Editing a nanobody against a Duganella lipocalin-like protein

The target was a lipocalin-like domain-containing protein from Duganella, possibly a single domain of it: MRQLKLLLPWLLCATAGHASACAINEQDLLQSWSRSKGGDFEEFKLAREGGVRSFSSFLDHRLEMTGSWTFTKCLLHVANGSNAKLSVDYKVVSLDKGVLTLQDRDSGETSVYKRLR

The starting nanobody, numbered sequentially along its chain, was: QVQLQESGGGLVQPGGSLRLSCAASGFALGLLNMGWFRQAPGKEREFVAASIKSTRSTNYADSVKGRFTISTDNAKNTVYLQMNSLNSGDTAVYYCAAWERKLVNVRDVSDVLYWGQGTQVTVSS

In silico complex, binder last:
């Protein structure tokens, strides 16, 4: 069983200033992420260059969408590049050893992705 | 650019079944709610069924409830309409529709952002 050496409640759930802390570093999200489901291969990439946060997604290796993203207080916001009203918020539930767990903030559905690479 | 492509329409006898498909492209996984409207000759376009992403629920018009089933393949951004026990009142052009995921009770055509071209369903008596 793997445990952080640190007392997680004290590091992740700080008091007045602790409760607002997100233990997940944006830098660690800057990867391509994938999952296989129902015979389909889903992939998306979060990139940041020169302060620009770009999103791209692929279905069976074909480009599906491009857009933008933001990450604040463990909330990942993804928006379509052609129409920013087409957007979704995810709670980043966990990120550990190349496994990313997202929860759709509207539906409550969780999805698990692995780092592609 | 968002595009919707319907298929599966045709001619069927009363009591028969058809399955309509709508493939959506140009947006990622679940950014839109999807559903079906229909328009019979000389009538206004009317709501048939919706699949609502934010509540993980489905809605149906009273006239089709129990006979029609909407389903989705989220990985392919495709929505289906299984139509059973068809009768002459179901004869119409069926349109795939998509709208903002935060609008959970869309029955007004003016709330639809994207339409397919339509597929004809004809139930001959």
């Amino acid at each position: 069983m793997r445990q952080l050496k640190l007392l997680l409640p004290w590091l992740l759930c700080a008091t007045a200033g602790h409760a607002s802390a997100c233990a997940i570093n944006e830098q660690d999200l800057l990867q391509s992420w994938s999952r296989s489901k129902g015979g389909d291969f889903e992939e998306f990439k979060l990139a940041r260059e020169g302060g620009v946060r770009s999103f791209s997604s692929f279905l069976d290796h074909r480009l599906e969408m491009t857009g933008s993203w933001t990450f604040t207080k463990c909330l990942l916001h993804v928006a379509n590049g052609s129409n920013a009203k087409l957007s979704v918020d995810y709670k980043v539930v966990s990120l550990d050893k190349g496994v990313l767990t997202l929860q759709d903030r509207d539906s409550g559905e969780t999805s698990v992705y692995k780092r592609l690479r | 650019q968002v595009q919707l492509q319907e298929s599966g329409g045709g001619l069927v006898q009363p009591g028969g079944s058809l399955r309509l498909s709508c493939a959506a492209s140009g947006f990622a996984l679940g950014l839109l709610n999807m559903g079906w409207f229909r328009q019979a000759p000389g009538k206004e376009r009317e709501f048939v069924a919706a699949s609502i992403k934010s509540t993980r629920s489905t809605n149906y018009a009273d006239s089709v409830k129990g006979r029609f089933t909407i389903s989705t393949d989220n990985a392919k951004n495709t929505v289906y309409l299984q139509m059973n026990s068809l009768n002459s009142g179901d004869t119409a052009v069926y349109y795939c529709a998509a709208w903002e995921r935060k609008l959970v009770n869309v029955r007004d055509v003016s709330d639809v952002l994207y339409w397919g071209q339509g597929t004809q369903v004809t139930v001959s008596s």

All structures and outcomes here were computed, not measured, by comparing predicted interfaces.

The first mutant, S54R, was predicted to bind worse than the starting design, which served as the baseline. Ser54, in the binder's CDR2, had rested against the target's Asp106 and shared a backbone hydrogen bond with its Ser107. Arginine might seem a natural partner for an aspartate, but the mutant could not be placed reliably on the target, and the edit was dropped.

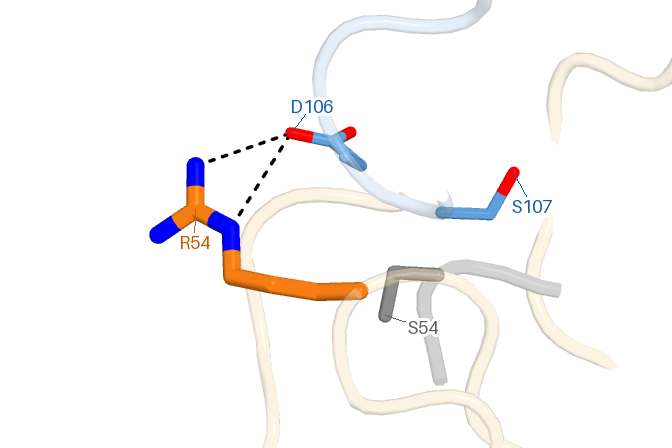
S54R beside target Asp106 and Ser107, with the old side chain gray, the new one orange and the target's residues blue. These views use one predicted model apiece and draw its polar contacts as dashes; the text goes by what most predictions agree on, which may be fewer bonds.

L29K/S54L also came out behind in the prediction. Leu29 in CDR1 had only grazed the target's Tyr90 and Tyr113. The edits put a charge there and a hydrophobic side chain beside the polar target loop at Asp106. The binding position became uncertain, and neither edit could be blamed separately.

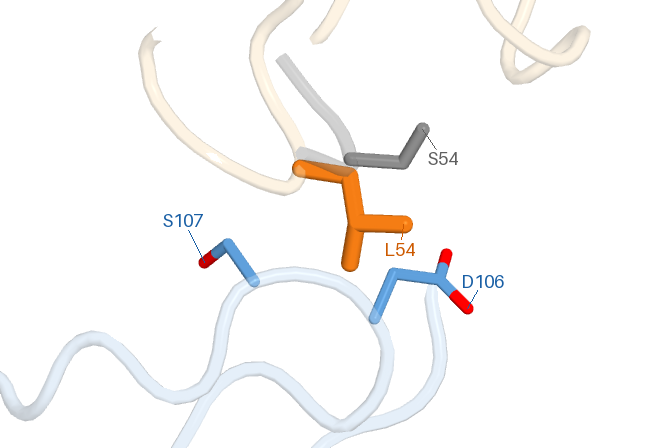
S54L laid onto the earlier pose, near target Asp106 and Ser107.

With G26F/L32F/S54F, predicted affinity was lower. In CDR1, the backbone of Gly26 had hydrogen-bonded to the target's Asn80, and Leu32 had lain against the target's Leu86. Aromatic rings at these positions and at 54 may have crowded the interface, although the modelled complex was too uncertain to show where.

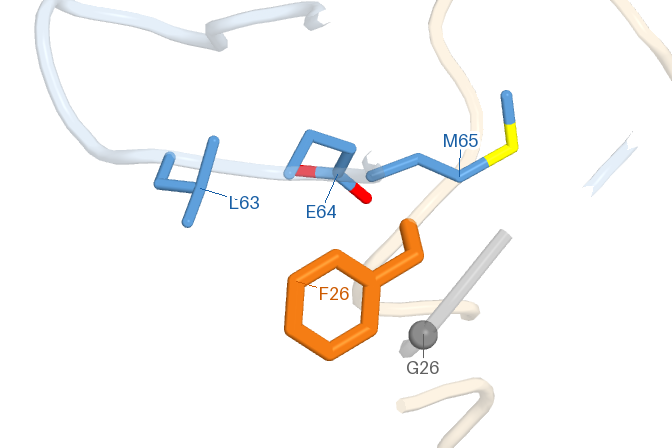
G26F with target Leu63, Glu64 and Met65.

A28S left predicted affinity about the same. Ala28 in CDR1 had brushed the target's Ser57, Glu64 and Met65. Serine sat more closely against Glu64, but the binder's framework residue Asn77 lost its hydrogen bond to that glutamate. Gain and loss may have cancelled, and the starting design remained the baseline.

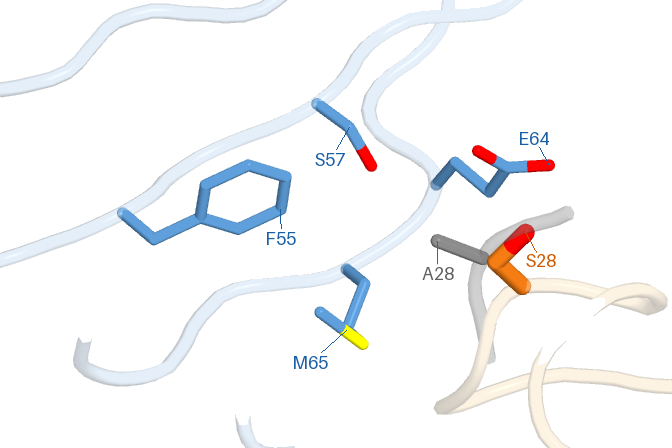
A28S among target Phe55, Ser57, Glu64 and Met65.

A28S/S54R/E100D came out ahead in the prediction and became the baseline. Ser28 now hydrogen-bonded to the target's Glu64, a good use of a small hydroxyl side chain, while the binder's Asn77 again gave up its bond. Arg54 lay against the target's Asp106 without the backbone bond that serine had made to Ser107. In CDR3, Glu100 had skimmed the target's Lys85, and the shorter Asp100 made no lasting contact. Since A28S alone had been neutral and S54R alone unfavorable, the gain came from E100D or from the combination, and the contacts did not settle which.

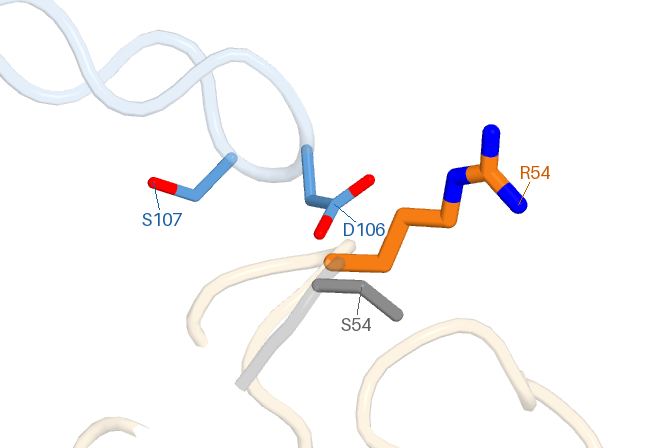
S54R next to target Asp106 and Ser107.

G26F, made alone on this baseline, was predicted to bind far worse. Glycine had offered its backbone to the target's Asn80, whereas with phenylalanine no dependable arrangement of the complex emerged. Glycine takes little room and allows backbone angles that other residues resist, and either property may have helped CDR1 approach the target.

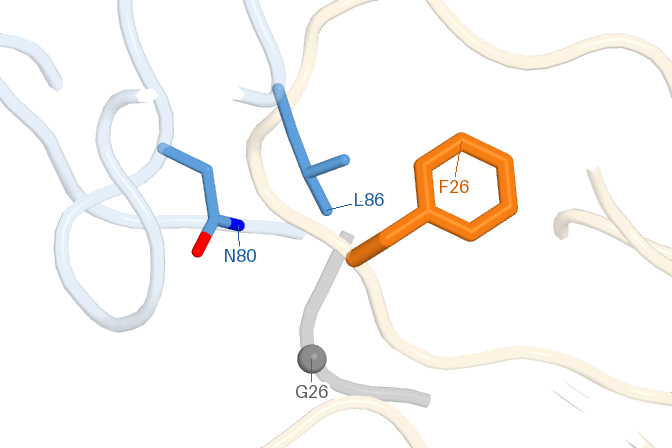
G26F laid onto the earlier pose, near target Asn80 and Leu86.

Predicted affinity was much lower for S28F/L29I/R101S, whose placement was uncertain. Phenylalanine could not supply the hydrogen bond from Ser28 to the target's Glu64, a residue that the binder's Leu29 contacted only faintly. Arg101 in CDR3 had lain against the target's Val88 and Asp106 and formed salt bridges with Asp104 and Asp106. Serine had neither the reach nor the charge for that role, so the edits at 28 and 101 were both plausible causes.

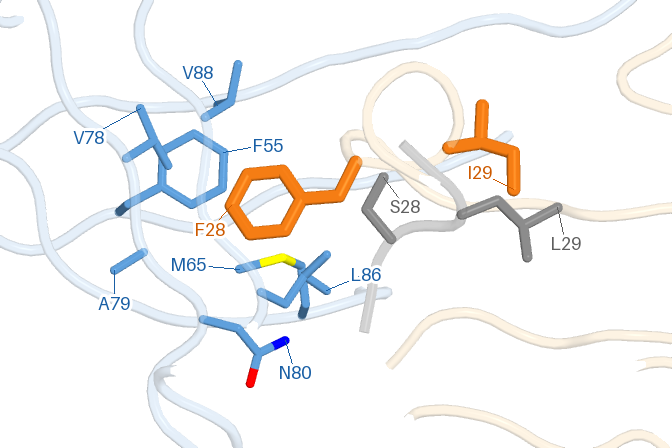
S28F and L29I with target residues including Phe55, Met65, Asn80 and Leu86.

F27Y/L31H/R54S fell far behind in the prediction and gave no trustworthy binding position. Phe27 in CDR1 had only light contact with the target's Glu64, Met65 and Asn80, and R54S restored the starting residue beside its Asp106. Leu31, however, had nestled among the target's Met65, Leu86, Ser87 and Val88. A polar histidine probably suited that largely hydrophobic patch poorly, though the edit was not tested alone.

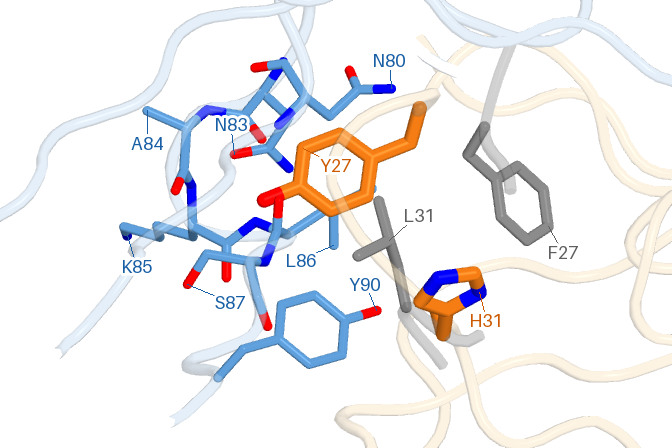
L31H and F27Y laid onto the earlier pose, near target Asn80, Leu86, Ser87 and Tyr90.

The mutant L32F/K102R was predicted to bind much worse, although both edits preserved the general chemistry. Leu32 had contacted the target's Leu86, and Lys102 in CDR3 had formed a salt bridge with its Asp106. Both replacements were bulkier, which may explain why the binder no longer found a well-defined position.

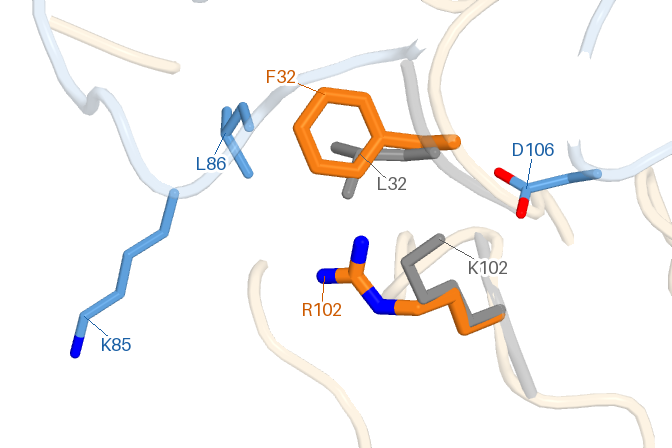
K102R and L32F laid onto the earlier pose, with target Lys85, Leu86 and Asp106.

For G26Q/F27Y/R101S, predicted affinity was far lower. The mutant replaced the glycine that bonded to the target's Asn80, added a hydroxyl to the lightly engaged ring at 27, and removed the arginine that paired with the target's Asp104 and Asp106. Disturbing CDR1 and CDR3 together may have cost too much support, but the complex was too poorly defined to apportion the loss.

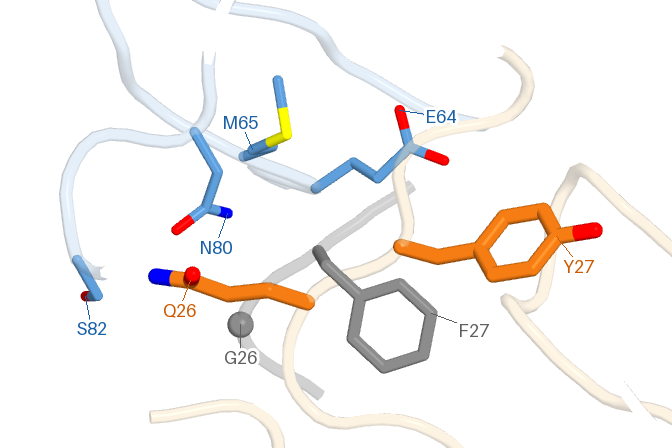
F27Y and G26Q laid onto the earlier pose, near target Glu64, Met65, Asn80 and Ser82.

G30R/S110E was predicted to bind better and was carried forward as the baseline. Gly30 in CDR1 had made no consistent contact, whereas Arg30 reached the target's Glu42 and formed a salt bridge, despite lying near the like charge of the target's Arg35. Position 110 in CDR3 had no stable contact as either serine or glutamate. The new salt bridge was therefore the likelier explanation, although the two edits were never separated.

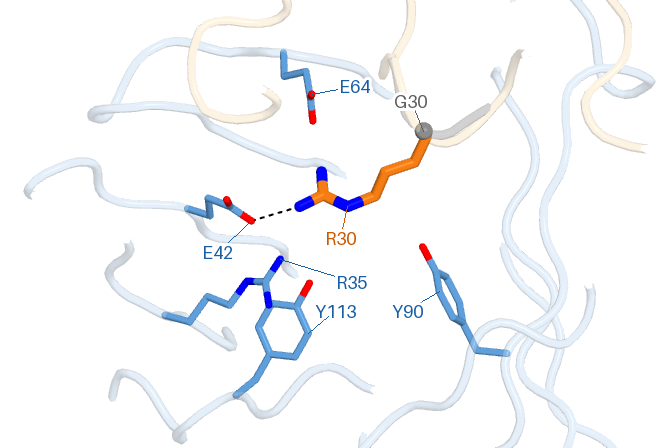
G30R with target Arg35, Glu42, Glu64, Tyr90 and Tyr113.

G26R/L29S/R56N came out behind in the prediction, and the binder shifted on the target. Arg26 exchanged glycine's bond to the target's Asn80 for salt bridges with Asp40 and Glu42, contact with Leu59, and hydrogen bonds involving Lys37 and Glu64. The binder's Phe27 met the target's Phe55 and Ser57, and its Arg30 bonded to the target's Tyr113.

Against these gains, the binder's Ser28 lost its bond to the target's Glu64, its Ala75 and Asp73 moved away from the target's Asp40, and Ser29 made no lasting contact. In CDR2, Arg56 had hydrogen-bonded to the backbone of the target's Ser107 and lain along Ser107 and Glu109, and the shorter asparagine kept none of this. The new salt bridges apparently did not repay what was given up.

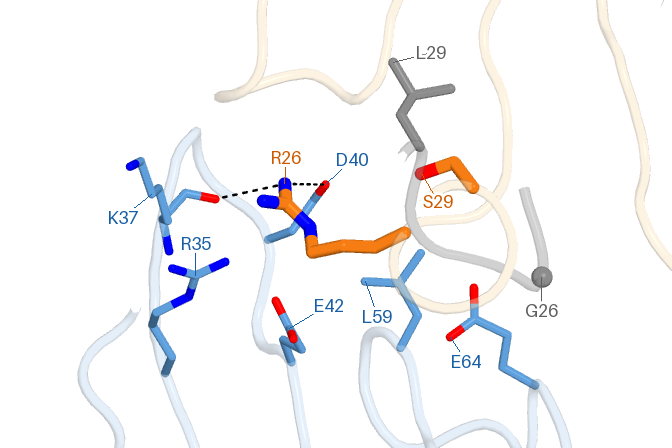
G26R and L29S, with the old binder laid onto the new pose, near target Lys37, Asp40, Glu42, Leu59 and Glu64.

Predicted affinity was sharply lower with G26K/L32W/R101H, and the docking was unreliable. Lysine replaced the glycine at the target's Asn80, and tryptophan put a large ring where leucine had met the target's Leu86. Histidine, shorter than arginine and mostly uncharged at neutral pH, was unlikely to maintain the salt bridges to the target's Asp104 and Asp106. Any of these could have contributed.

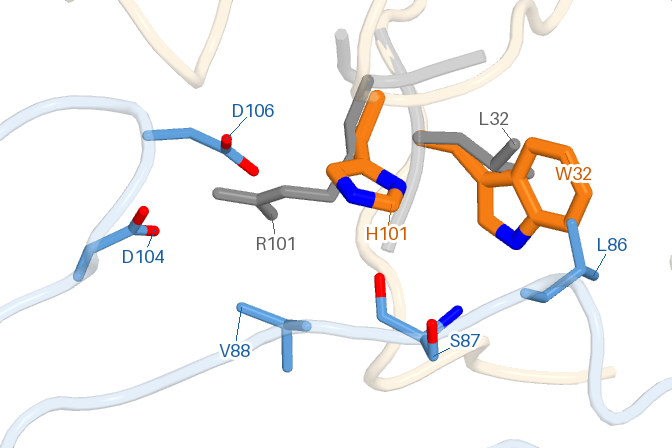
R101H and L32W laid onto the earlier pose, near target Leu86, Val88, Asp104 and Asp106.

S28T/R56G was predicted to bind far worse, with no clear placement on the target. Threonine kept a hydroxyl but added a methyl group where Ser28 had fitted against the target's Glu64 and bonded to it. Glycine removed the whole side chain with which Arg56 had engaged the target's Ser107 and Glu109. That was the more drastic change, though a poor fit of threonine could not be excluded.

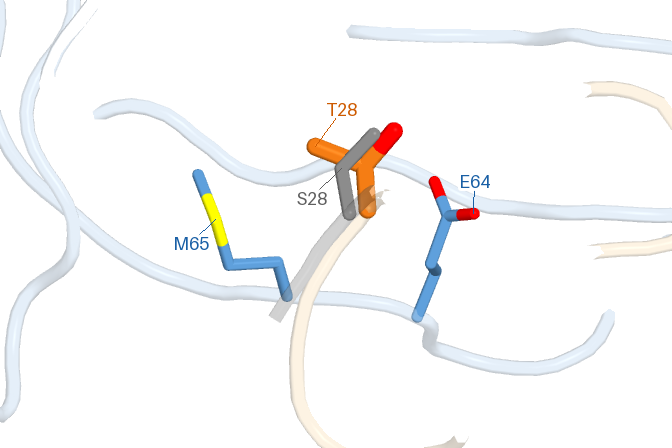
S28T beside target Glu64 and Met65.

L29A/R30K/L31K came out a long way behind in the prediction. Alanine trimmed a residue that had hardly met the target's Glu64, and lysine at 30 kept the charge that had paired with its Glu42. Lysine at 31, however, brought a charge to leucine's place among the target's Met65, Leu86 and Val88. Burying a charge is costly, making this the likeliest cause, although the uncertain model could not confirm it.

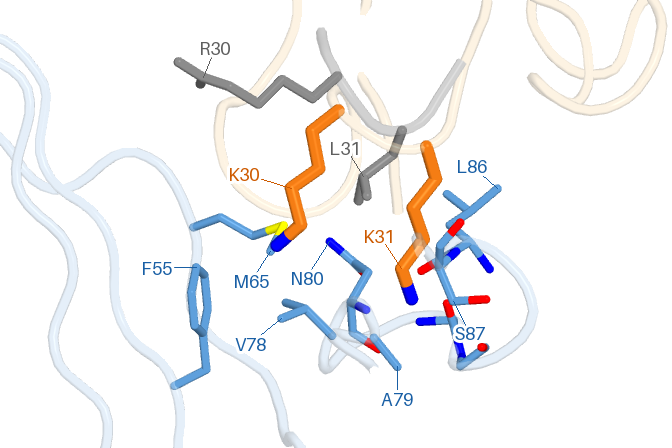
L31K and R30K laid onto the earlier pose, near target Phe55, Met65, Leu86 and Ser87.

With L32V, predicted affinity was higher, and the mutant became the baseline. Valine only brushed the target's Leu86, where leucine had pressed against it, while the binder's Arg56 gained a hydrogen bond to the backbone of the target's Gly108. The smaller side chain may have let the loops settle more favorably. That reading agreed with the poorer predictions for every mutant carrying phenylalanine or tryptophan at 32, although those all had other edits.

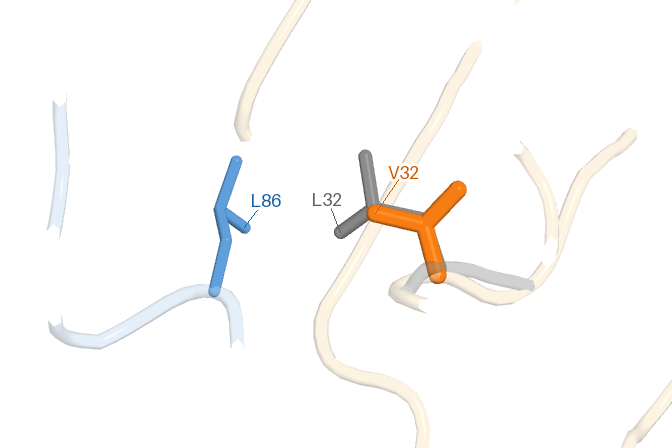
L32V beside target Leu86.

This mutant, carrying A28S/G30R/L32V/S54R/E100D/S110E, was the best design overall. It was predicted to bind far better than the start, with moderate confidence in the modelled interface. Its sequence was: QVQLQESGGGLVQPGGSLRLSCAASGFSLRLVNMGWFRQAPGKEREFVAASIKRTRSTNYADSVKGRFTISTDNAKNTVYLQMNSLNSGDTAVYYCAAWDRKLVNVRDVEDVLYWGQGTQVTVSS

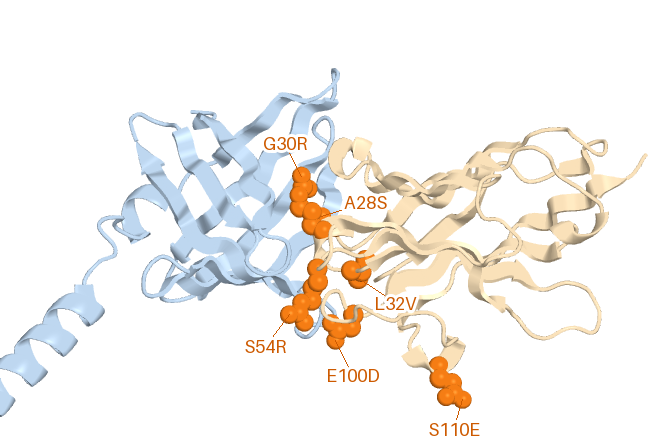
The whole final complex, with the target pale blue, the binder pale orange and the side chains that differ from the start as orange spheres.

The predictions favored a binder that combined a hydrophobic anchor with positive charges directed at the target's acidic residues. Leucine at binder position 31 covered the target's Met65, Leu86, Ser87 and Val88. The binder's Arg101 and Lys102 paired with the target's Asp106, and Arg101 also with Asp104. Arginine at 30 reached the target's Glu42, and arginine at 56 bonded to the backbone of its Ser107 and Gly108. Arginine at 54, against the target's Asp106, was favored only in combination. At the edges, the binder's Tyr114 bonded to the target's Asn83 and lay against Leu86, and the backbone of its Gln1 bonded to the target's Ser82, though neither position was varied.

Elsewhere in CDR1, the predictions favored small residues: glycine at 26 by the target's Asn80, serine at 28 by its Glu64, and valine at 32 by its Leu86. They argued against bulk at these positions, a polar or charged residue at 31, and the loss of Arg56 or Arg101. Of these warnings, only the one against phenylalanine at 26 rested on an edit made alone, and the others were inferred from mutants with several edits.